A binder for this site on an Rsd/AlgQ family anti-sigma factor faces a mixed surface: helices that present aliphatic and aromatic side chains among many acidic ones. It must cover the nonpolar patches without burying the neighboring carboxylates unpaired. The structures and binding effects described here are all computational predictions, not measurements.

Target sequence: MKNGKLNAAQQWQNVDSLLRRWLAERQQLLSLFCSLSSAATETPPRTSAQPKIDRFCEILVDYVSAGHFEVYCELLDEGARRGARGSHEAAALYQQIVPTTAVALDFNDRYLRRAGCTNFAADLSELGQVLASRFDWEDELVRLLHLGSRAVA

Starting minibinder, 66 residues: RLVRIIRRFIERFGPDDEELQRIFDRMAAAAAANGGQLSPDEQRFYRRRFLREYLASAEEEARRRR

Predicted starting complex, target first:
Amino acid sequence: MKNGKLNAAQQWQNVDSLLRRWLAERQQLLSLFCSLSSAATETPPRTSAQPKIDRFCEILVDYVSAGHFEVYCELLDEGARRGARGSHEAAALYQQIVPTTAVALDFNDRYLRRAGCTNFAADLSELGQVLASRFDWEDELVRLLHLGSRAVA
Amino acid sequence: RLVRIIRRFIERFGPDDEELQRIFDRMAAAAAANGGQLSPDEQRFYRRRFLREYLASAEEEARRRR
Repeated sequence: MKNGKLNAAQQWQNVDSLLRRWLAERQQLLSLFCSLSSAATETPPRTSAQPKIDRFCEILVDYVSAGHFEVYCELLDEGARRGARGSHEAAALYQQIVPTTAVALDFNDRYLRRAGCTNFAADLSELGQVLASRFDWEDELVRLLHLGSRAVA
Repeated sequence: RLVRIIRRFIERFGPDDEELQRIFDRMAAAAAANGGQLSPDEQRFYRRRFLREYLASAEEEARRRR
């Protein structure tokens, strides 16, 4: 039984629920990355690996798009409504994240439905390094705008 | 669902870009043809198409501001 009015704690919980779902997708992406990275000692990848590469590429796009279209918007809105310090820091973090999306999309274009590429292991390793940086910037954005908005930890 | 999410995104973060609007209109028309929903393949197609144009548009907008 709910009235139609949301207080600050409820708004925070709604964003927290979104973050939990989104970070679960990140864990799924990382699980597939590790599986592919282990198998990529065989270069080029076998054609039997293509369904897993395709699934990785699909989750990759789902994750990065959810970031831009849902998560970053909600975090910035939450920070602005609560007067969080570091609005310039948040903008800088967002600008660092943006070019990593292009790397993910380029990887997706190169490997989705494309068997037999000879650079897969190297490109996967480079993507992994780029994603690690992106995740660090995303984690800092969350700390700054969501966790910093909660006065009590 | 995706249509509503992307419309909100354009309103908050989207640069003024006719190609972004054109892609949005195509996605909305496709969703309307399917009772307001896109298939999973259509959703991924439009997500990729939209992200690519957004990145290009955001880079161009930053250049024009400086």

The binder approaches with its first and third helices. Every change is made in the binder, and each variant is built on and compared with the working design, the best so far.

## Variant 1

Carrying p.Arg47Phe, p.Phe50His and p.Arg52His, the binder is predicted to bind far worse than the starting design. It has no reliable pose, so only its former contacts can be read. Binder Arg47 paired with target Asp62, Arg52 with target Asp106 and Asp109, and Phe50 lay against target Phe69. Lost charge pairing may contribute, but no change is tested alone.

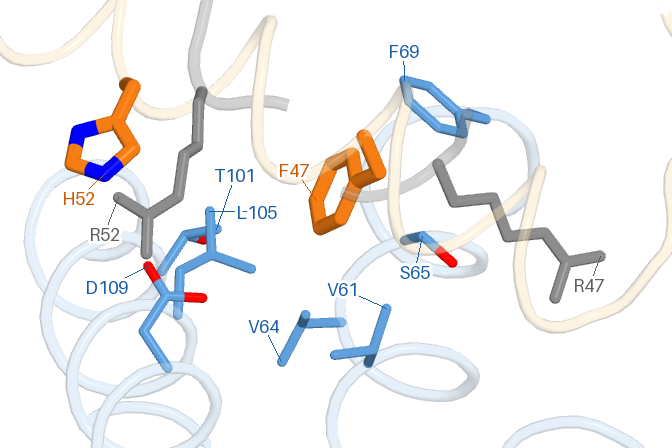
Changes p.Arg47Phe and p.Arg52His are laid onto the earlier pose near target Ser65, Leu105 and Asp109, with old side chains gray, new ones orange and target residues blue. Dashes in these pictures mark polar contacts in a single prediction; only those that persist from model to model count as bonds in the text.

## Variant 2

With p.Phe13Leu, p.Arg48His and p.Leu51Phe, the predicted hold on the target is looser, and the binder's placement is uncertain. Binder Phe13 covered target Cys73 and Leu76, Arg48 touched target Val61, and Leu51 sat among target Ser65, His68, Phe69, Thr101 and Leu105. A rigid ring may not fit that enclosed position. The starting design stays.

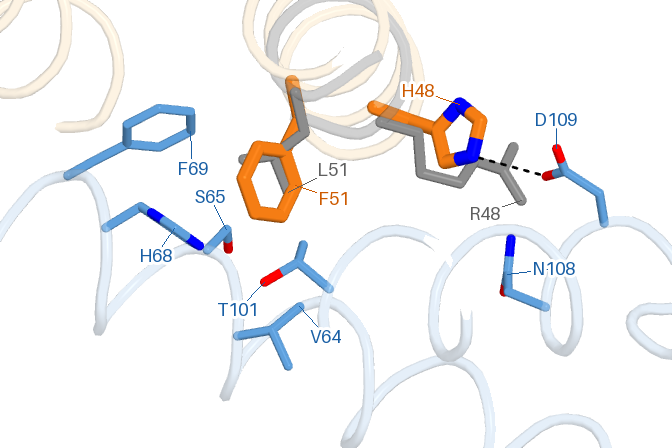
Changes p.Leu51Phe and p.Arg48His appear with target His68, Phe69 and Asp109.

## Variant 3

Variant p.Arg8Lys, p.Phe9Gln and p.Arg48Gly shows a large loss in predicted affinity and is dropped. No dependable complex emerges. Lysine keeps the charge with which binder Arg8 engaged target Glu74 and Asp77, but glutamine removes the ring that met target His68 and Phe69. Glycine offers target Val61 no side chain and may weaken the third helix.

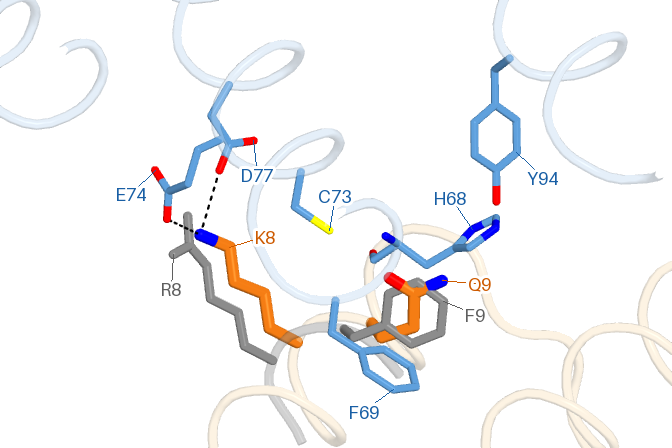
Changes p.Phe9Gln and p.Arg8Lys appear with target Phe69, Glu74 and Asp77.

## Variant 4

Carrying p.Arg12Ile, p.Leu51Val and p.Leu55Ala, the binder is expected to bind worse than the working design, and its pose is unresolved. Isoleucine cannot keep the salt bridge to target Asp77. Shortening both leucines may leave gaps along target His68, Val98, Thr101 and Ala102. None of these changes is kept.

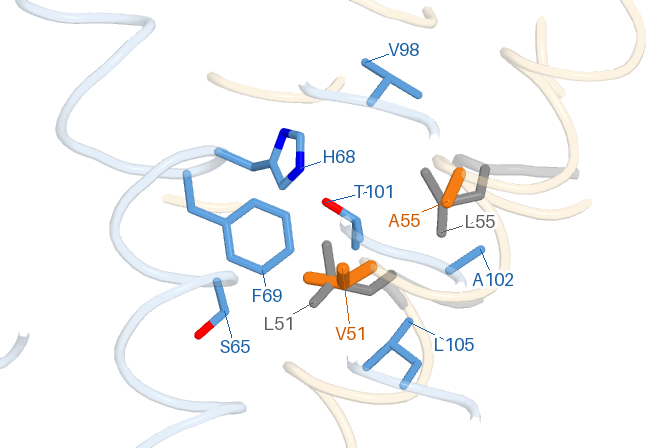
Changes p.Leu51Val and p.Leu55Ala appear with target His68, Val98 and Thr101.

## Variant 5

With p.Arg47Ala and p.Leu55Ile, the modelled hold is firmer, and this variant becomes the working design. Binder Ile55 covers target Val98, Thr101 and Ala102, as leucine did. Ala47 gives up the salt bridge to target Asp62 and only grazes target Ser65. Binder Arg44 also pairs with that aspartate, which may make Arg47 dispensable, though the gain itself has no clear source.

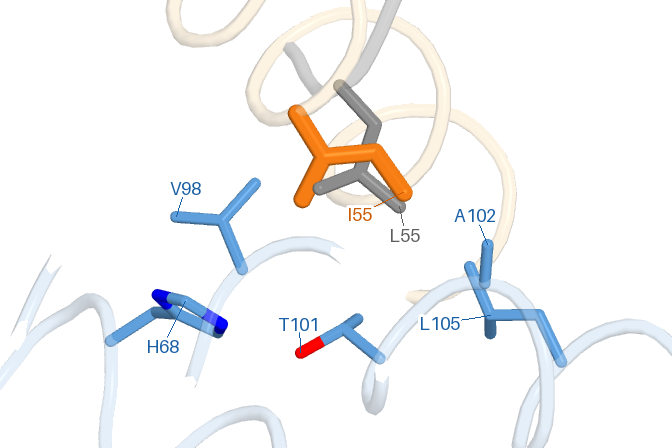
Change p.Leu55Ile appears with target Val98, Thr101 and Ala102.

## Variant 6

Variant p.Phe9Asp and p.Arg52Lys brings a steep loss in computed affinity, with no trustworthy pose, and is discarded. Aspartate puts a charge where a ring lay against target Phe69 and Cys73. Lysine stays positive but lacks the broad guanidinium group of binder Arg52, which bridged target Asp106 and Asp109 and hydrogen bonded to the backbone of target Leu105.

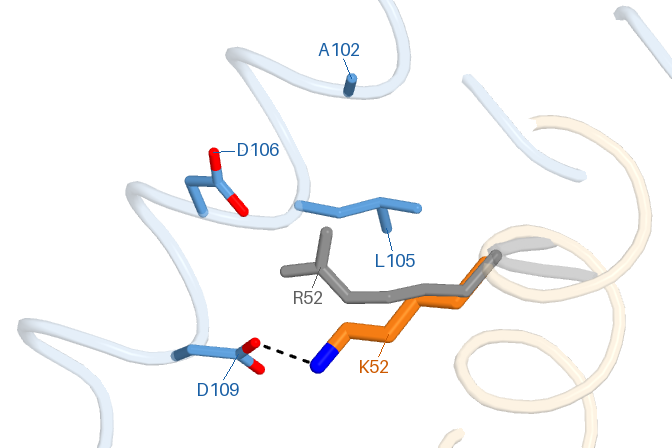
Change p.Arg52Lys appears with target Leu105, Asp106 and Asp109.

## Variant 7

Carrying p.Arg44Leu and p.Leu51Lys, the binder is predicted to bind far worse and cannot be placed with confidence. Leucine forfeits the pairing with target Asp62, while lysine brings a charge into the largely nonpolar recess around target Val64, Phe69 and Leu105. Either could be costly, and both are left behind.

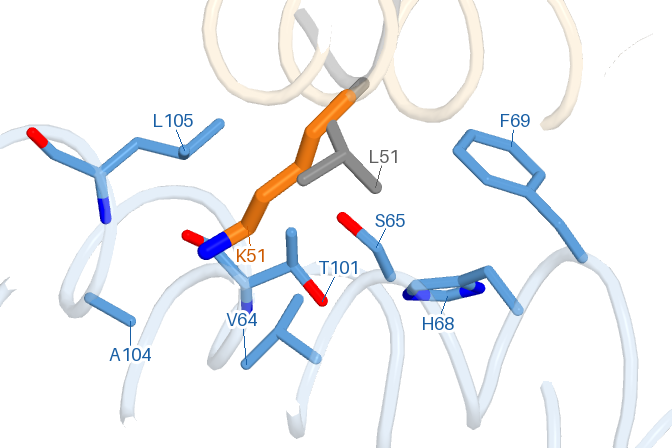
Change p.Leu51Lys is laid onto the earlier pose among target Val64, Phe69 and Leu105.

## Variant 8

With p.Arg1Ser alone, the predicted hold is far firmer, and the change is carried forward. Binder Arg1, at the amino terminus, formed a salt bridge with target Glu25, whereas serine makes no lasting contact. Some packing by binder Tyr54 and Ile55 also disappears. The contacts do not explain this gain.

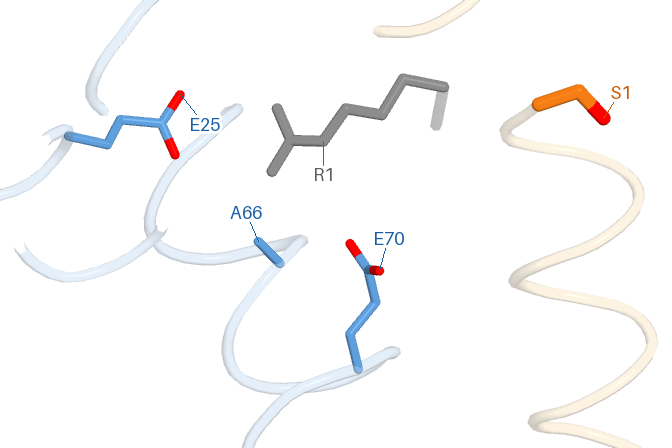
Change p.Arg1Ser appears with target Glu25, Ala66 and Glu70.

## Variant 9

Variant p.Phe50Trp and p.Glu59Lys shows a large loss in modelled affinity and is set aside. Tryptophan rests on target Phe69, as phenylalanine did, and lysine loses only a glancing contact with target Val98 and Pro99. The bulkier ring may fit awkwardly, but the contacts offer no clear cause.

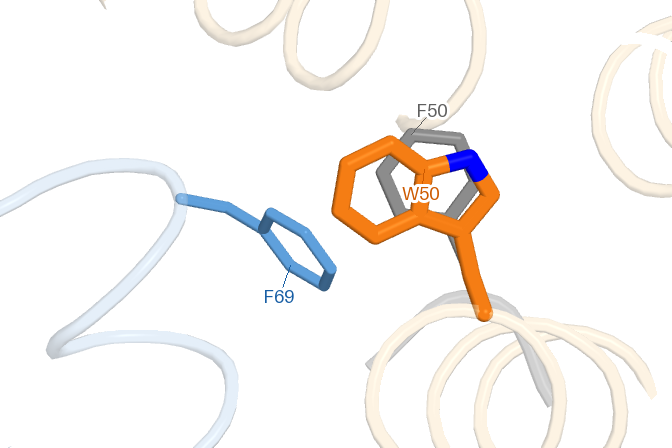
Change p.Phe50Trp appears with target Phe69.

## Variant 10

Carrying p.Ile5Thr, p.Asp41Met and p.Arg44Asn, the binder is expected to bind much worse. Binder Thr5 keeps target Glu70 but loses Phe69. Met41 touches target Arg113 without the former salt bridge, and Asn44 leaves target Glu58, Val61 and Asp62 for Leu112. The lost charge pairs plausibly outweigh new contacts by binder Arg48 and Tyr54. The working design stands.

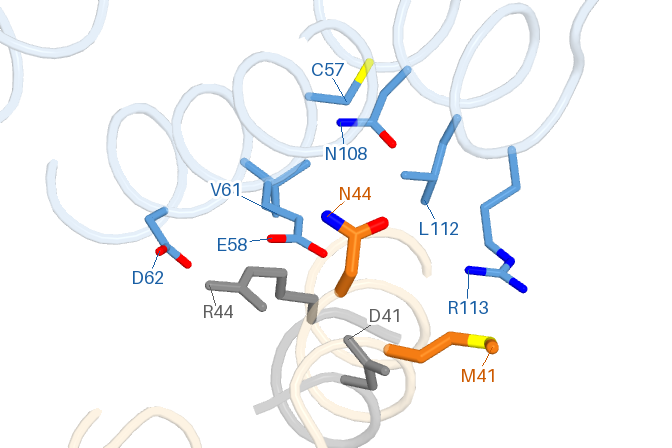
Changes p.Arg44Asn and p.Asp41Met appear with target Asp62, Leu112 and Arg113.

## Variant 11

With p.Leu2Met, p.Phe45Tyr and p.Arg48Lys, the computed hold is firmer, and all three changes enter the working design. Binder Met2 and Tyr45 make no persistent target contact. Lys48 retains arginine's contacts with target Val61 and Asp109, adding packing against Leu105 and a hydrogen bond to Asn108. That is the most visible difference, although it is not isolated.

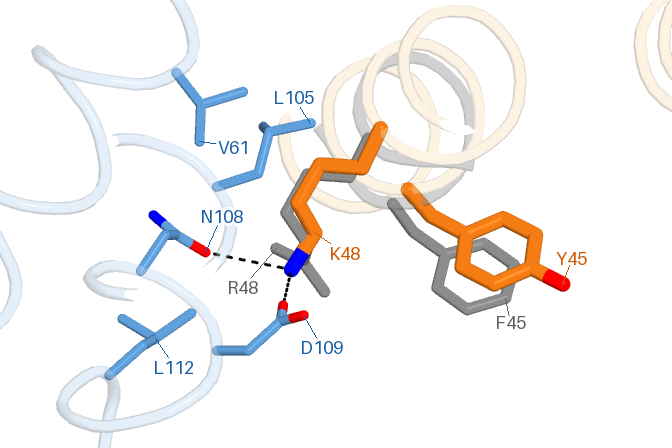
Changes p.Arg48Lys and p.Phe45Tyr appear with target Val61, Asn108 and Asp109.

## Variant 12

Variant p.Ile5Ala, p.Gly14Met, p.Ala31Thr and p.Phe50Leu gives a gain in predicted affinity and becomes the working design. Binder Ala5 and Leu50 now only brush target Phe69, while Met14, in a loop, and Thr31, in the second helix, make no regular target contact. Binder Phe9 regains target Cys73, lost in the previous step. Less crowding around target Phe69 might help, but the credit cannot be assigned.

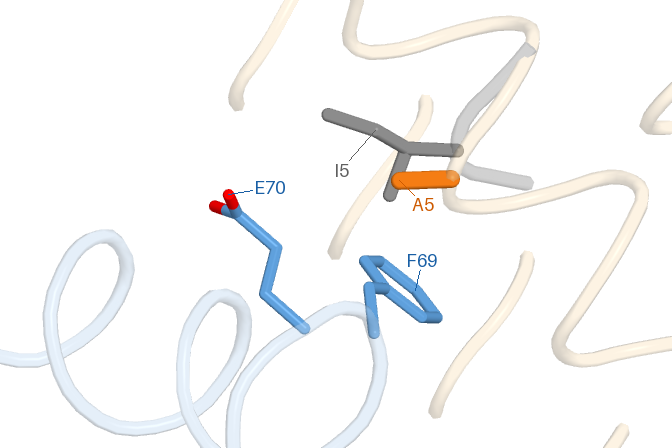
Change p.Ile5Ala appears with target Phe69 and Glu70.

## Variant 13

Carrying p.Ala5Lys, p.Phe9Tyr, p.Arg52Gln and p.Ile55Ser, the binder is predicted to bind far worse and is not retained. Binder Lys5 gains a salt bridge to target Glu70, and Tyr9 adds hydrogen bonds to target His68 and Tyr94. However, Gln52 trades its salt bridges and backbone bond for a hydrogen bond to target Asp109, and Ser55 loses target Thr101. The new polar contacts apparently do not cover their cost.

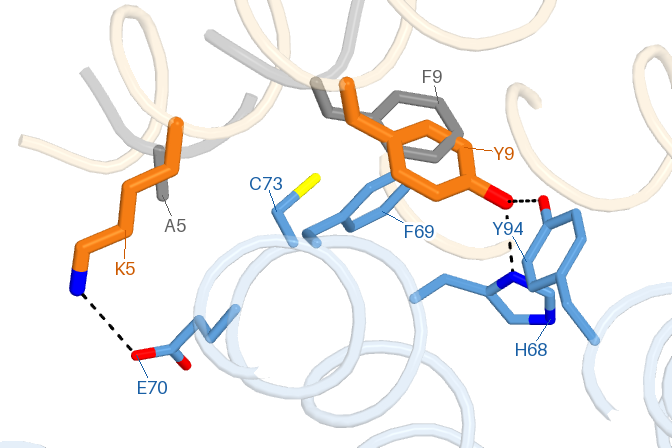
Changes p.Phe9Tyr and p.Ala5Lys appear with target His68, Glu70 and Tyr94.

## Variant 14

With p.Arg12Met, p.Phe13Met and p.Lys48Arg, the modelled hold is neither firmer nor looser, so the working design stays. Binder Met12 replaces the salt bridge to target Asp77 with packing along Cys73, Leu76 and Asp77. Met13 keeps target Leu76 and Tyr94, and Arg48 keeps target Val61 without pairing with Asp109. Nonpolar contact may offset the lost charge pairs.

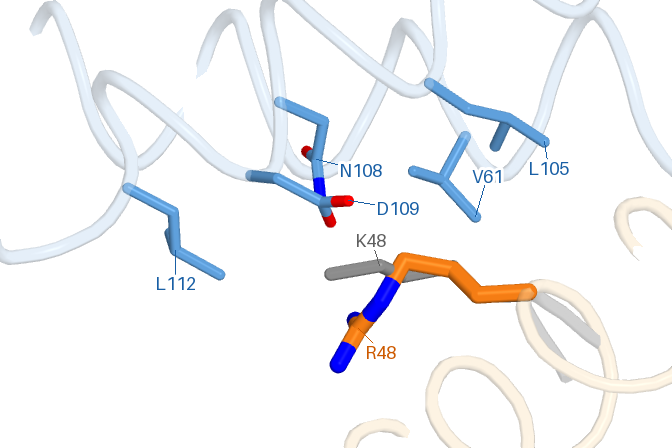
Change p.Lys48Arg appears with target Val61, Asn108 and Asp109.

## Variant 15

Variant p.Arg8Gln, p.Arg12Thr, p.Phe13Leu and p.Ile55Tyr shows a large loss in computed affinity and is dropped. Binder Gln8 and Thr12 leave target Glu74 and Asp77 without their salt bridges, and Leu13 scarcely reaches target Tyr94. Tyr55 touches target Val98 and Thr101 and hydrogen bonds to His68, which seemingly cannot make up for the first helix's lost contacts.

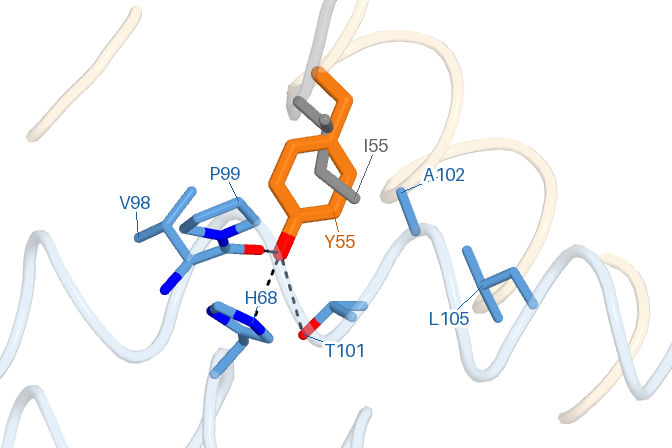
Change p.Ile55Tyr appears with target His68, Val98 and Thr101.

## Variant 16

Carrying p.Arg12Tyr, p.Arg44Ile and p.Tyr54Gln, the binder is expected to bind much worse, and the working design remains. Binder Tyr12 only skims target Asp77. Ile44 lies against target Glu58 and Leu112 but cannot pair with Asp62. Gln54 keeps the hydrogen bond to target Tyr94 and adds one to His68, so suspicion falls more on the missing arginines.

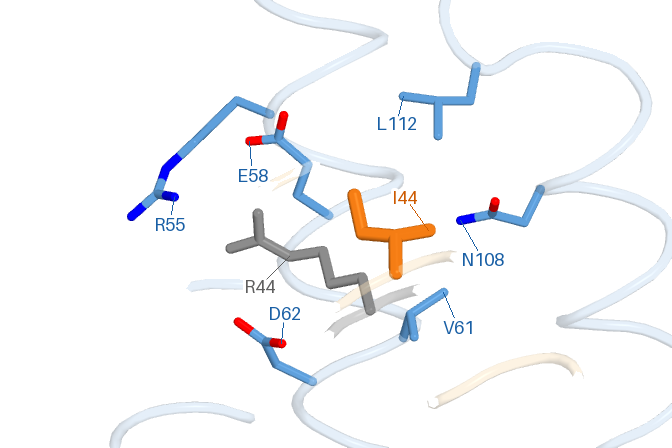
Change p.Arg44Ile appears with target Glu58, Asp62 and Leu112.

## Variant 17

With p.Phe9Arg and p.Arg44His, the predicted hold is far looser, and neither change is kept. Binder Arg9 reaches target Glu74 but loses His68, while Phe13 slips off target Leu76 and Tyr94. His44 hydrogen bonds to target Asn108 and abandons Asp62. A new salt bridge seems poor compensation for disturbed aromatic packing and the loss of an existing charge pair.

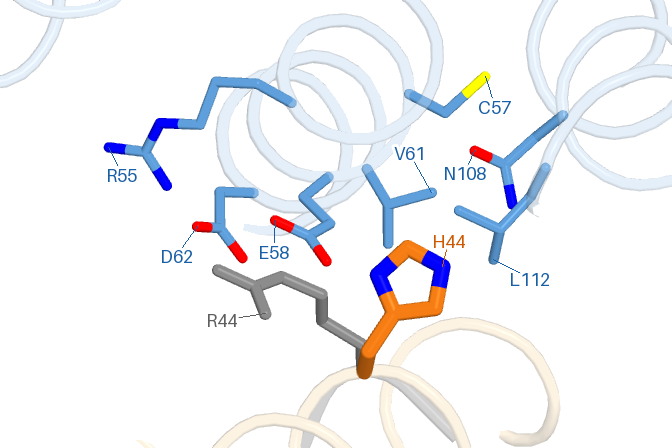
Change p.Arg44His appears with target Val61, Asp62 and Asn108.

## Variant 18

Variant p.Arg8Val, p.Phe9Asp, p.Leu50Glu and p.Leu51Asp brings a severe loss in modelled affinity, yields no credible pose and is discarded. Valine cannot pair with target Glu74 or Asp77, and carboxylates replace nonpolar side chains around target Phe69. Burying them against an already acidic surface would probably cost both desolvation and repulsion.

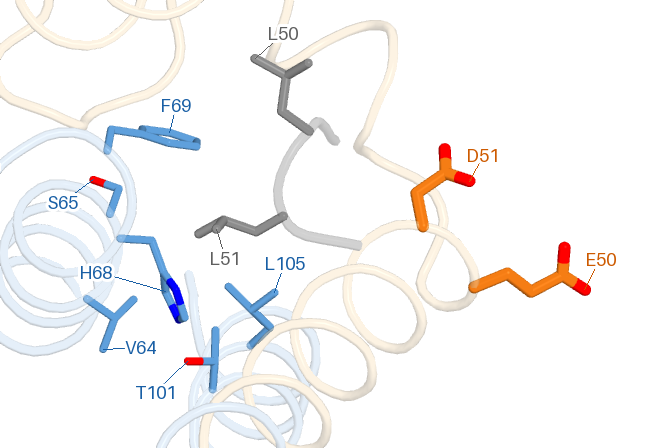
Changes p.Leu51Asp and p.Leu50Glu are laid onto the earlier pose near target Ser65, His68 and Phe69.

## Variant 19

Carrying only p.Arg12Met, the binder is predicted to bind like the working design, which is retained. Methionine rests on target Cys73, where arginine had touched Leu76 and paired with Asp77. This salt bridge therefore appears replaceable, perhaps because binder Arg8 still engages the same aspartate.

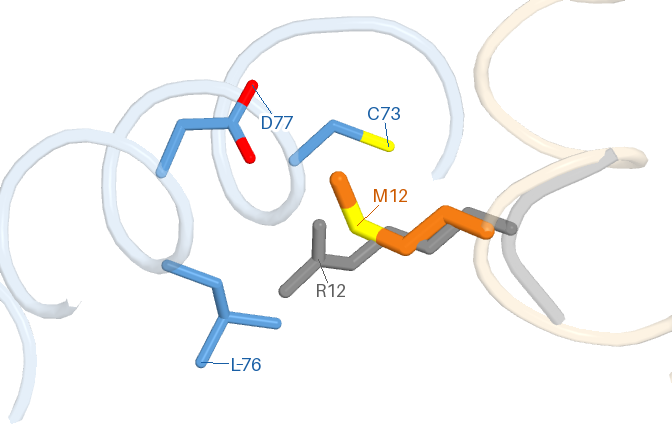
Change p.Arg12Met appears with target Cys73, Leu76 and Asp77.

## What the target asks of a binder

Variant 12 is the best design overall. It has a confidently modelled interface and is predicted to bind far better than the start.

Final sequence: SMVRAIRRFIERFMPDDEELQRIFDRMAAATAANGGQLSPDEQRYYAKRLLREYIASAEEEARRRR

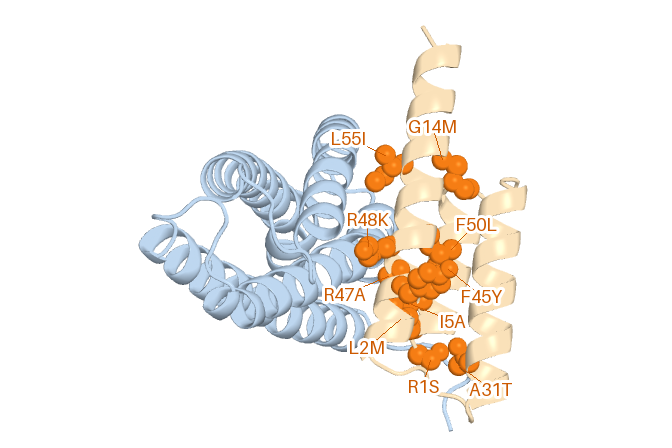
The final complex shows the target in pale blue and the binder in pale orange, with side chains that differ from the start as orange spheres.

The predictions favor a nonpolar center. Binder Phe9 and Leu51 meet target His68 and Phe69, Phe13 covers target Cys73, Leu76 and Tyr94, and Ile55 lies against target Thr101 and Ala102. Tyr54 adds a hydrogen bond to target Tyr94.

Around this center they favor long, positive side chains: binder Arg8 for target Glu74 and Asp77, Arg44 for target Asp62, and Lys48 and Arg52 for target Asp109, with Arg52 also reaching Asp106. Binder Asp41 answers the positive target Arg113. Every variant that replaces binder residue 8, 9, 44, 51 or 52 fares worse, though always alongside other changes, so their individual weights remain uncertain.

Elsewhere there is latitude. Binder position 12 accepts methionine, position 1 does far better with serine than arginine, and the improved designs carry smaller side chains at 5, 47 and 50. The predictions argue against putting charge into the nonpolar center, stripping the arginines at 8, 44 and 52, or assuming that an added salt bridge or hydrogen bond will tighten binding.